# Shaping a minibinder against an archaeal dUTPase

The target is deoxyuridine 5'-triphosphate nucleotidohydrolase (dUTPase) from a Thermoprotei archaeon. The site on it spans helix, strand and loop, and combines hydrophobic side chains with positively charged ones.

Target sequence: MILSKQEILEMIKSEPPLVKDFIDLEIQLQPAGIDLTLRQVFNIKDKGQLDFTNDERIIPKREKLTFNSQGWVFLPPGEYLVQYNEIIQLPLNIAALGKPRSSLLRMGATVFSAVWDPGYKGRGFGLLVVFNKHGISLKKNSRILQLSFLKLSTKAREGYKGLYLGEGLLQR

Starting minibinder, 79 residues long: MDEADERFLRELRRILPDQDPEMVEGLFMLAGAILEGGFSPQTTLAIMMEIAAAYVGDPDQLARVRRAVEDYIRDYLAR

Predicted starting complex, target first:
């Protein structure tokens, strides 16, 4: 069951808040989700490695791209890691799924998102792919992903304990 | 806009009448961008279906989208 706009707003006002560090809820809240905003863009550097247990997992290094003095970054065709401004704090009975805003699709780009597991807390990341051969420009704080929240039929016994727990919370 | 482009957009609109028109146009434009980037038919289809599945819940509609994308890829490559 997907949370409505009103349910999201109520959970933002409760403790712990579902979402922190949003810019403007009137603009960001949608009938069945909330738009997340662009904090940082990175080039992906080096090879990655993935195994079954994650004991041999290697996440590639990343290189931060710089927004210009007017707050824009130009992105040629390619693959980029993006970080969102918003801190998401999922209780044990809620997971989340993200999808690109239609504006990105209309300019020949998309952002891919994994499942956001119950108990996750942090600033999330997405994989931005620019297919447009002319590139696209994104401004800092652009709304790029819509996040929807799904209520679990039963509460998770243990929350997210993966590598990314608490990511983006240090060094505001 | 090519005849194939017009057919594809028209078909997507017919398949997805209850979806946001801007999202449907987004799917159309995304397919063109992927193909212009020189991606294979298989990669283009896989990406398009991954994105479409995020918006389209009805399996019958999704199957029709798949066929429309396959037809568009074929028409595009025949240019």
């Amino acid at each position: 069951m997907i949370l409505s706009k009103q349910e999201i707003l109520e959970m933002i006002k409760s403790e712990p808040p579902l979402v922190k560090d949003f810019i403007d809820l009137e603009i960001q809240l949608q009938p069945a989700g909330i738009d997340l905003t662009l904090r940082q863009v990175f080039n992906i550097k080096d090879k990655g490695q993935l195994d079954f247990t994650n004991d041999e997992r290697i996440i590639p290094k990343r290189e931060k791209l710089t927004f210009n003095s007017q707050g824009w970054v130009f992105l040629p065709p390619g693959e980029y890691l993006v970080q969102y401004n918003e801190i998401i704090q999922l209780p044990l009975n809620i997971a989340a799924l993200g999808k690109p805003r239609s504006s990105l699709l209309r300019m020949g780009a998309t952002v891919f998102s994994a499942v956001w597991d119950p108990g996750y807390k942090g600033r999330g990341f997405g994989l931005l792919v620019v297919f447009n051969k002319h590139g696209i420009s994104l401004k800092k704080n652009s709304r790029i992903l819509q996040l929807s929240f799904l209520k679990l039929s039963t509460k998770a016994r243990e929350g997210y304990k993966g590598l990314y727990l608490g990511e983006g919370l240090l060094q505001r | 806009m090519d005849e194939a482009d017009e057919r594809f957009l028209r078909e997507l609109r017919r398949i997805l009448p209850d979806q946001d028109p801007e999202m449907v146009e987004g799917l159309f434009m995304l397919a063109g961008a992927i193909l212009e980037g020189g991606f294979s038919p298989q990669t283009t289809l896989a990406i398009m279906m991954e994105i479409a599945a995020a918006y389209v819940g009805d399996p019958d509609q999704l199957a029709r989208v798949r066929r429309a994308v396959e037809d568009y890829i074929r028409d595009y490559l025949a240019r």

All structures and binding outcomes here are computed predictions rather than measured results.

At the start, the binder's L30, A33 and I34 in helix 2, F39 in the following loop and I47 in helix 3 gather around target F131. Along helix 3, E50 and I51 meet target F112, while Y55 reaches target K99, P100 and L105. In helix 2, E25 and M29 engage target R106. Each variant is made from, and compared with, the best design so far, called the parent.

## Around target F131 and F112

What does I47M, in helix 3, do? It is strongly disfavored by the calculation. The parent's I47 rests against target F131, whereas the variant cannot be placed on the target with confidence. Both side chains are hydrophobic, so shape may be the issue: a compact, branched residue may fit beside the ring better than a long, flexible one.

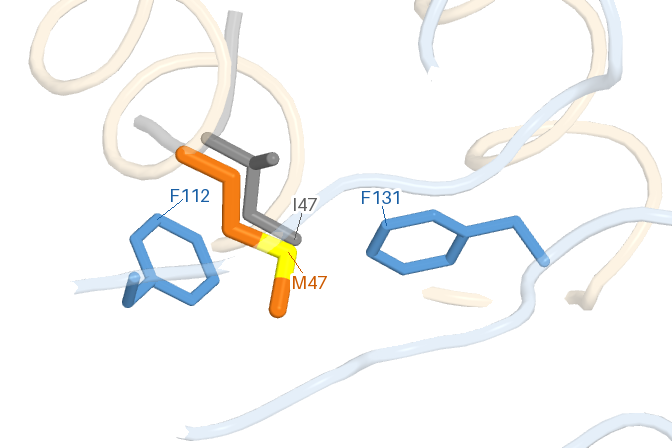
I47M beside target F112 and F131, with the old side chain in gray, the new one in orange and target residues in blue. The close-ups each come from a single predicted structure, whose polar contacts are dashed; the description keeps to bonds found in a majority of the models.

How do E25R, I34F and I47T fare together? They are predicted to weaken binding greatly, and no reliable complex emerges. In the parent, E25 forms a salt bridge with target R106, and I34 and I47 touch target F131. Arginine could repel R106, phenylalanine could crowd F131, and threonine brings a hydroxyl into a hydrophobic cluster, but these effects cannot be separated.

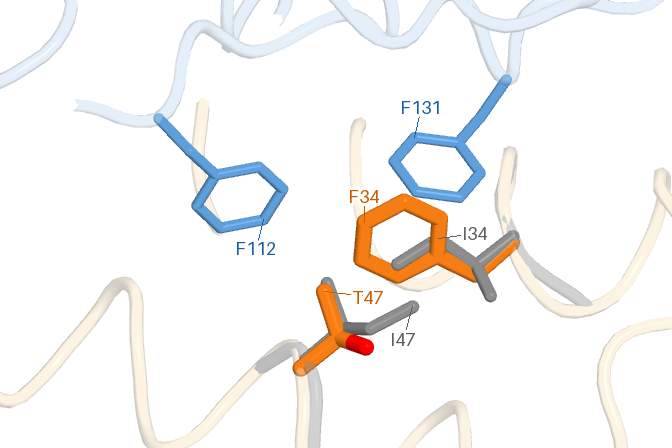
I34F and I47T near target F112 and F131, with the variant superimposed on the parent's pose.

And I51M, one turn along helix 3 from position 47? The calculation finds little difference, so the parent stays. Isoleucine contacts target L105, T110 and F112; methionine keeps T110 and F112 and exchanges L105 for P100. This patch seems able to accommodate more than one hydrophobic shape.

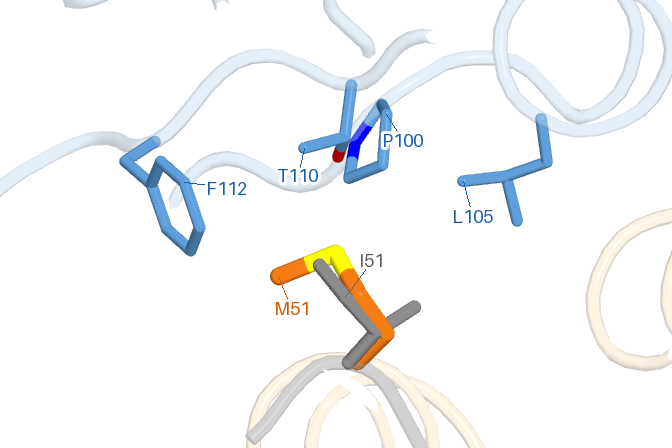
I51M among target P100, L105, T110 and F112.

What comes of combining F39K in the loop with I47V and E50H in helix 3? This variant is far superior by the score and becomes the parent, carrying all three replacements forward. Like their predecessors, K39 and V47 lie against target F131, and H50 against target F112. Elsewhere, binder E22 gains a salt bridge to target R106.

Histidine may be a better neighbor for an aromatic ring than charged glutamate is. Valine keeps the branching of isoleucine, and lysine can offer its hydrocarbon stem to a ring while leaving its charge in water. Any of these could contribute, and no single replacement can claim the gain.

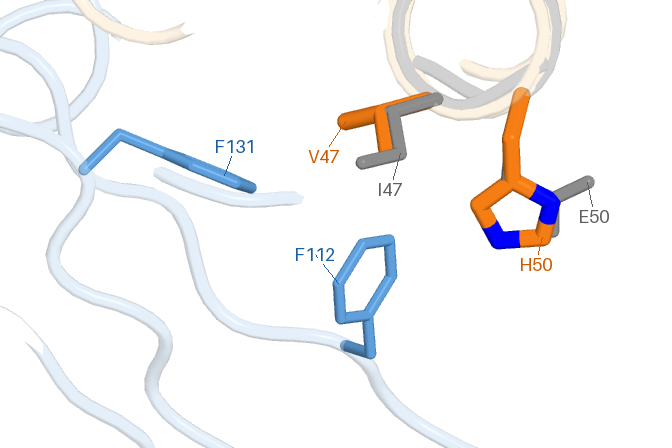
I47V and E50H beside target F112 and F131.

## Helix 3 and target K99

Where do E22Q, H50M and Y55E take this parent? To a far inferior design by the score, with no dependable binding arrangement. Glutamine cannot keep the salt bridge between binder E22 and target R106, and methionine replaces the ring that meets target F112. Glutamate replaces a tyrosine that lies against target K99 and L105 and hydrogen-bonds to the backbone of target P100. With so much disturbed, the cause is unclear.

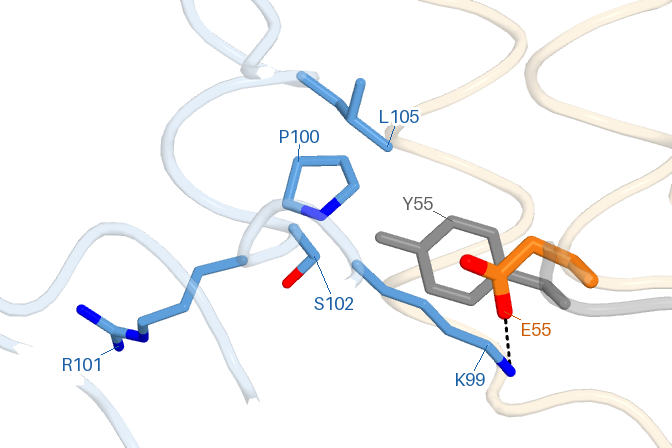
Y55E near target K99, P100, S102 and L105.

What about Y55E alone? It is predicted to weaken binding, though less severely than the triple replacement. E55 still touches target K99 and adds a salt bridge to it, but gives up the L105 contact and the hydrogen bond to P100. Binder M23 now meets target S102 and L105, while binder E22 stops packing against target R106. The new charge pair apparently does not repay what the tyrosine supplies.

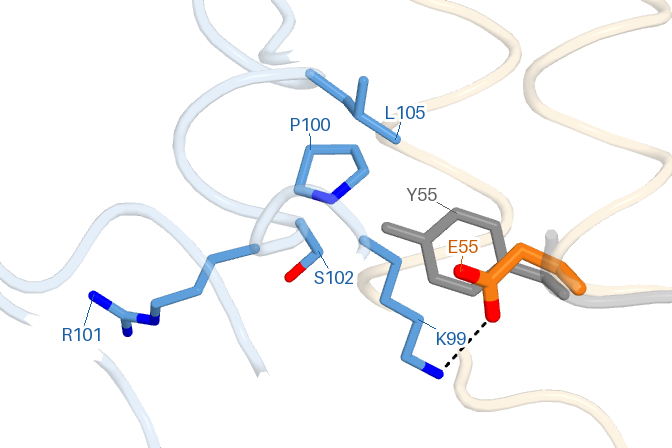
Y55E with the target stretch from K99 to S102, along with L105.

How does the calculation respond to A54L, next door in helix 3? It favors the replacement strongly, and L54 joins the parent. Alanine only grazes target K99, whereas leucine packs against it. Lysine has a long hydrocarbon stem beneath its charged tip, and the larger side chain probably covers more of that surface. Because this replacement comes alone, the gain belongs to it.

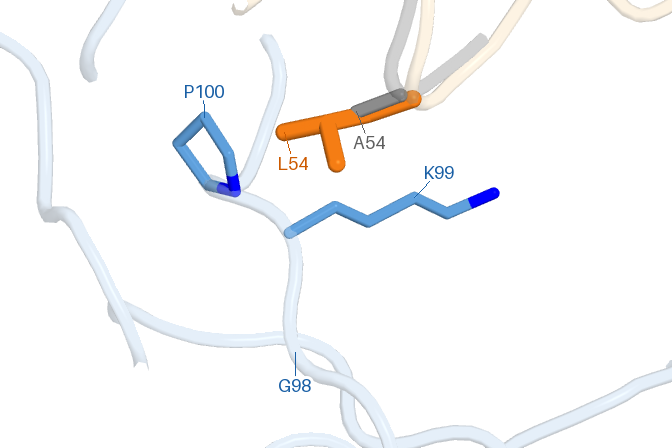
A54L beside target G98, K99 and P100.

## Helix 2 and target R106

What happens with three larger side chains, E22W, A33M and V47F? Predicted binding weakens sharply. W22 still touches target R106 but cannot form glutamate's salt bridge. The parent's A33 contacts target G108 and F131, while M33 keeps G108, leaves F131 and reaches target M107 and N132. F47 adds target F112 to its F131 contact, and binder L30 loses target A109. The extra bulk may unsettle a close fit, so new contacts need not mean a better interface.

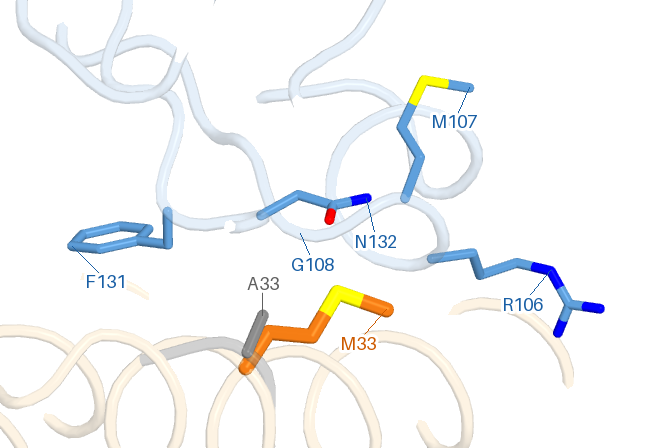
A33M among target R106, M107, G108, F131 and N132.

How do G26Y and L27N in helix 2 fare alongside Y55F in helix 3? The set is heavily disfavored by the calculation, and its position on the target is uncertain. The parent's G26 just brushes target L105 and R106, perhaps leaving too little room for tyrosine. L27 has no consistent target contact, although asparagine could disturb its helix. F55 lacks the hydroxyl that presumably bonds to the backbone of target P100. This variant cannot tell us which of these matters.

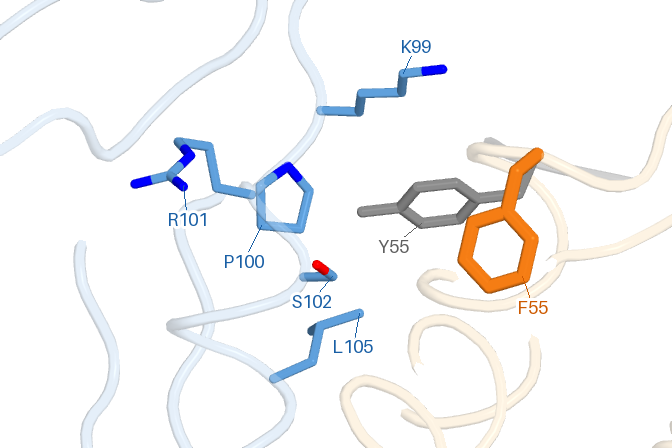
Y55F near target K99, P100, S102 and L105, with the variant overlaid on the parent's pose.

What follows from M29I, E36Q and L54F? The result is much inferior by the score. Before and after, binder position 29 contacts target R106, position 36 skims target K133, and position 54 lies against target K99. The contacts do not explain the loss.

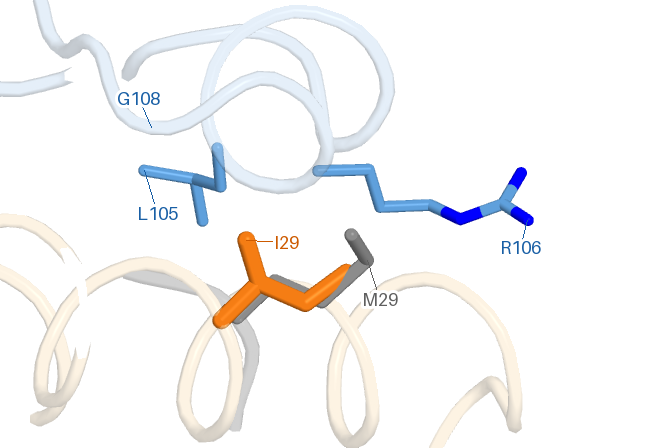
M29I beside target L105, R106 and G108.

And if the only replacement is M29K, in helix 2? Binding is predicted to weaken greatly. Lysine lies against target R106 just as methionine does, but brings a positive charge close to a positive arginine, so repulsion is a reasonable inference. That cannot account for the variant containing uncharged I29, where shape or the accompanying replacements may be responsible.

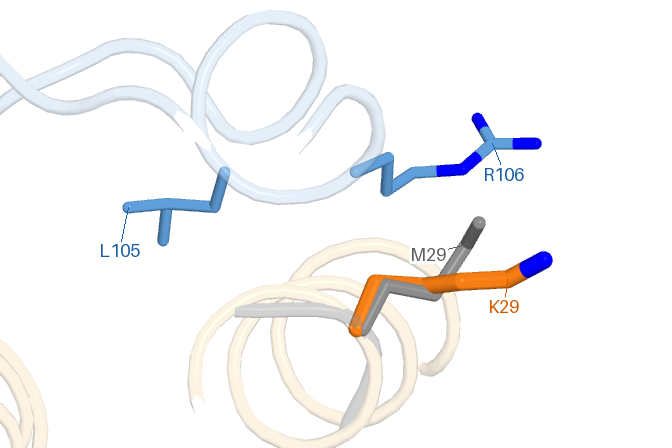
M29K next to target L105 and R106.

## The binding face and its surroundings

Does R67Q, in helix 4, change anything? The variant is about level with the parent by the score and is not carried forward. Neither arginine nor glutamine holds a contact with the target, which is probably why losing this charge matters so little.

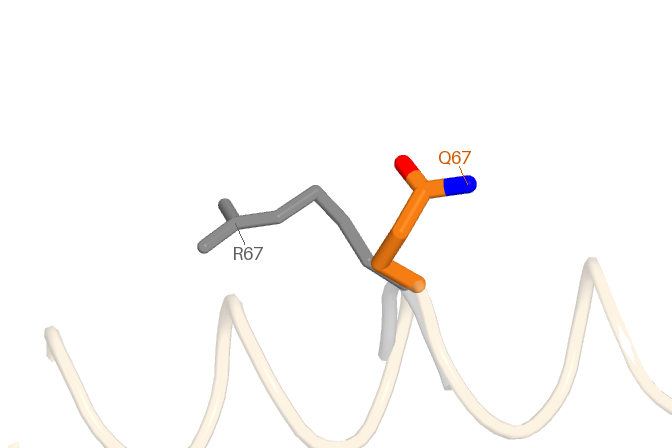
R67Q, with no target residue near enough to draw.

What of T43I, in helix 3? Predicted binding is essentially unchanged, and the parent keeps threonine. Although this helix supplies much of the interface, neither side chain at position 43 steadily touches the target. The added hydrophobic surface seems to have no partner there.

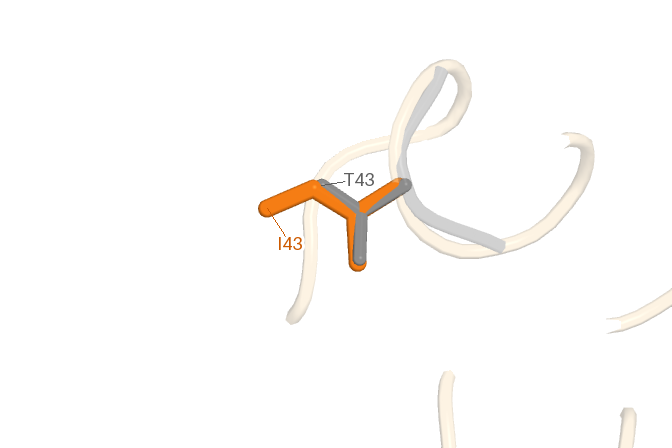
T43I, with no target residue within drawing range.

How does the combination of I34L, H50Q and L54S turn out? The calculation disfavors it by a wide margin and finds no convincing complex. In the parent, these positions meet target F131, F112 and K99, respectively. Leucine moves the branch point, glutamine removes a ring, and serine is small and polar. The earlier gain from A54L makes L54S a plausible contributor, but its share is unknown.

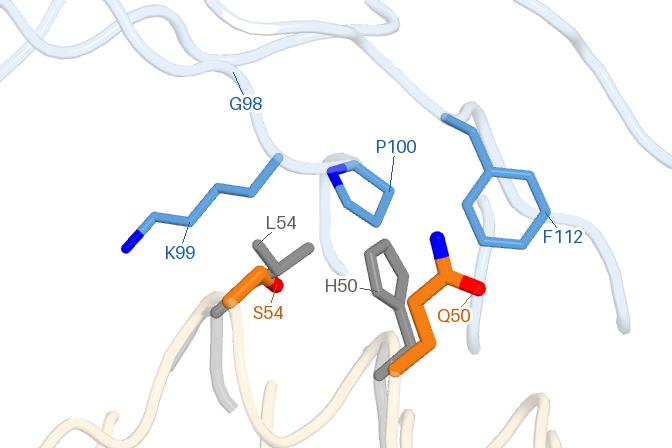
L54S and H50Q beside target G98, K99, P100 and F112.

What is the effect of I51E, in helix 3? It is predicted to weaken binding substantially. E51 keeps the contact with target T110 and adds a hydrogen bond to it, but loses isoleucine's contacts with target L105 and F112. Binder Y55 also leaves L105, and binder E22 no longer packs against target R106. Since methionine is tolerated at position 51, the likely requirement is hydrophobic character. A hydrogen bond seldom repays the cost of partly burying a charge.

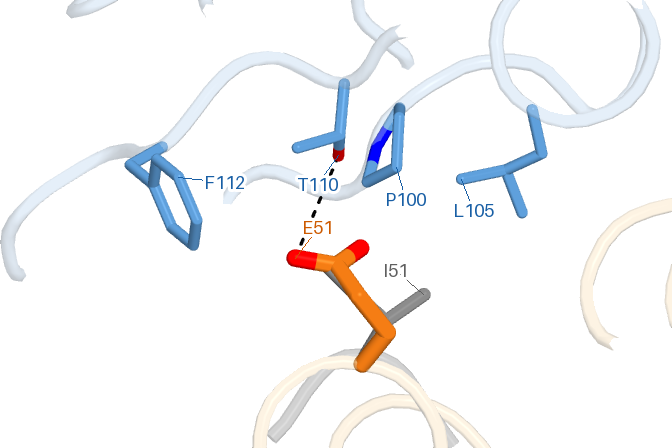
I51E among target P100, L105, T110 and F112.

How about D2E, in the loop at the binder's N-terminus? It is neither favored nor disfavored by the calculation, so D2 stays. The side chain grows by a carbon and keeps its charge, and neither version has a lasting contact with the target.

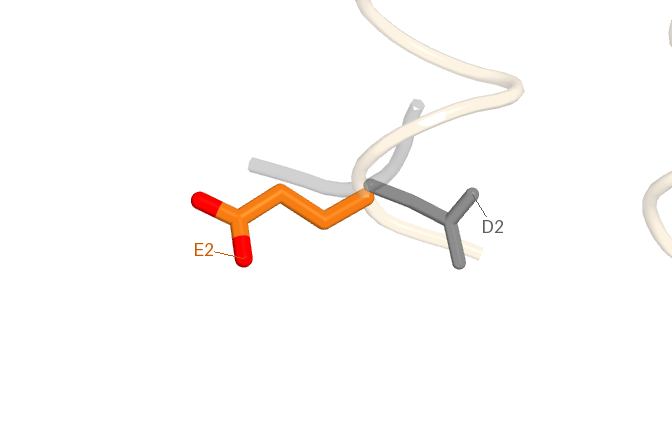
D2E, with no target residue close enough to show.

Does Y76F, in helix 4, shift the prediction? Hardly at all, and the parent is retained. Neither ring engages the target consistently. Unlike Y55, this tyrosine has no hydrogen bond to the target to lose, which may explain why its hydroxyl is dispensable.

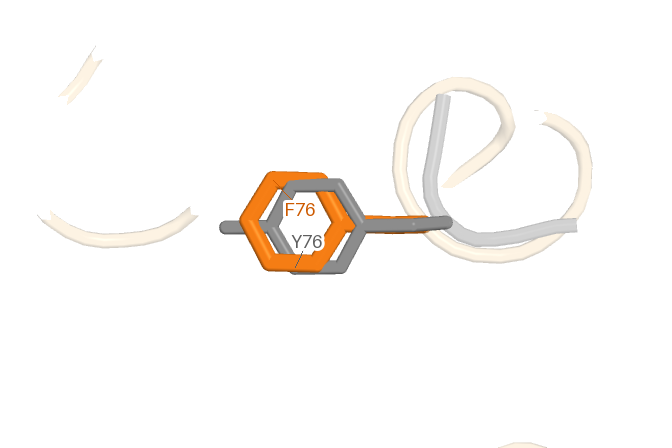
Y76F, with the target's residues too distant to draw.

What does I34P do in helix 2? It makes the design far inferior by the score. The parent's I34 sits against target F131, while the proline variant has no trustworthy placement. Proline lacks the backbone hydrogen needed for helical hydrogen bonding, so it may both remove a contact and distort the helix that presents binder L30 and A33 to the same ring.

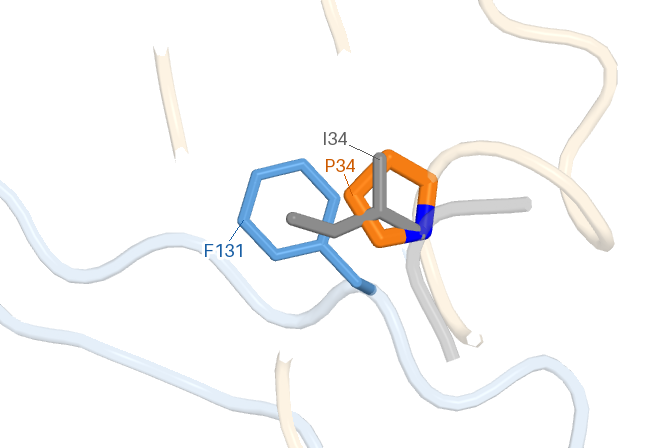
I34P beside target F131, with the variant superimposed on the parent's pose.

## The whole interface

The best design carries F39K, I47V, E50H and A54L. It is far superior to the starting design by the score, and its interface is predicted with confidence.

Final sequence: MDEADERFLRELRRILPDQDPEMVEGLFMLAGAILEGGKSPQTTLAVMMHIAALYVGDPDQLARVRRAVEDYIRDYLAR

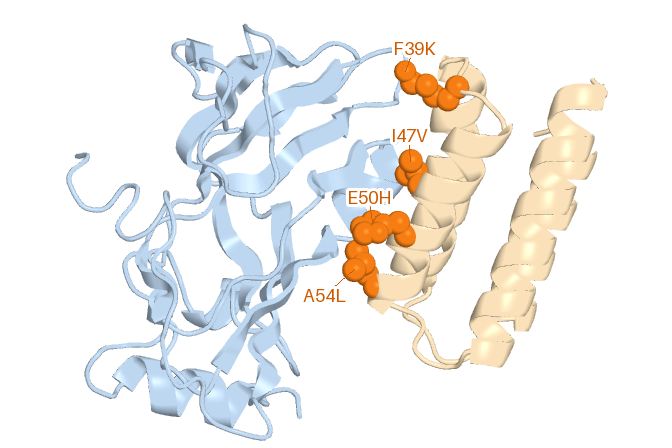
The final complex, with the target in pale blue, the binder in pale orange and the side chains that differ from the start as orange spheres.

What, then, does this target want from a binder? The predictions favor compact hydrophobic side chains around target F131, supplied by binder L30, A33, I34 and V47, with K39 alongside. Binder H50 meets target F112, although K39, V47 and H50 are supported only as a set. Binder position 51 calls for a hydrophobic residue, with isoleucine and methionine about equal.

At the target's charged residues, the predictions reward packing as well as charge pairing. Target K99 is better served by leucine than alanine at binder position 54, and by tyrosine than glutamate at 55, where the tyrosine also reaches target L105 and the P100 backbone. Target R106 is met by salt bridges from binder E22 and E25, with uncharged M29 lying against it.

The clearest things to avoid in the binder, by the calculation, are lysine at 29, proline at 34, methionine at 47, and glutamate at 51 or 55. Added bulk at 26, 33 or 34 is suspect too, though it appears only in combinations. The single replacements at 2, 43, 67 and 76, which lack steady contact with the target, leave predicted binding about where it is.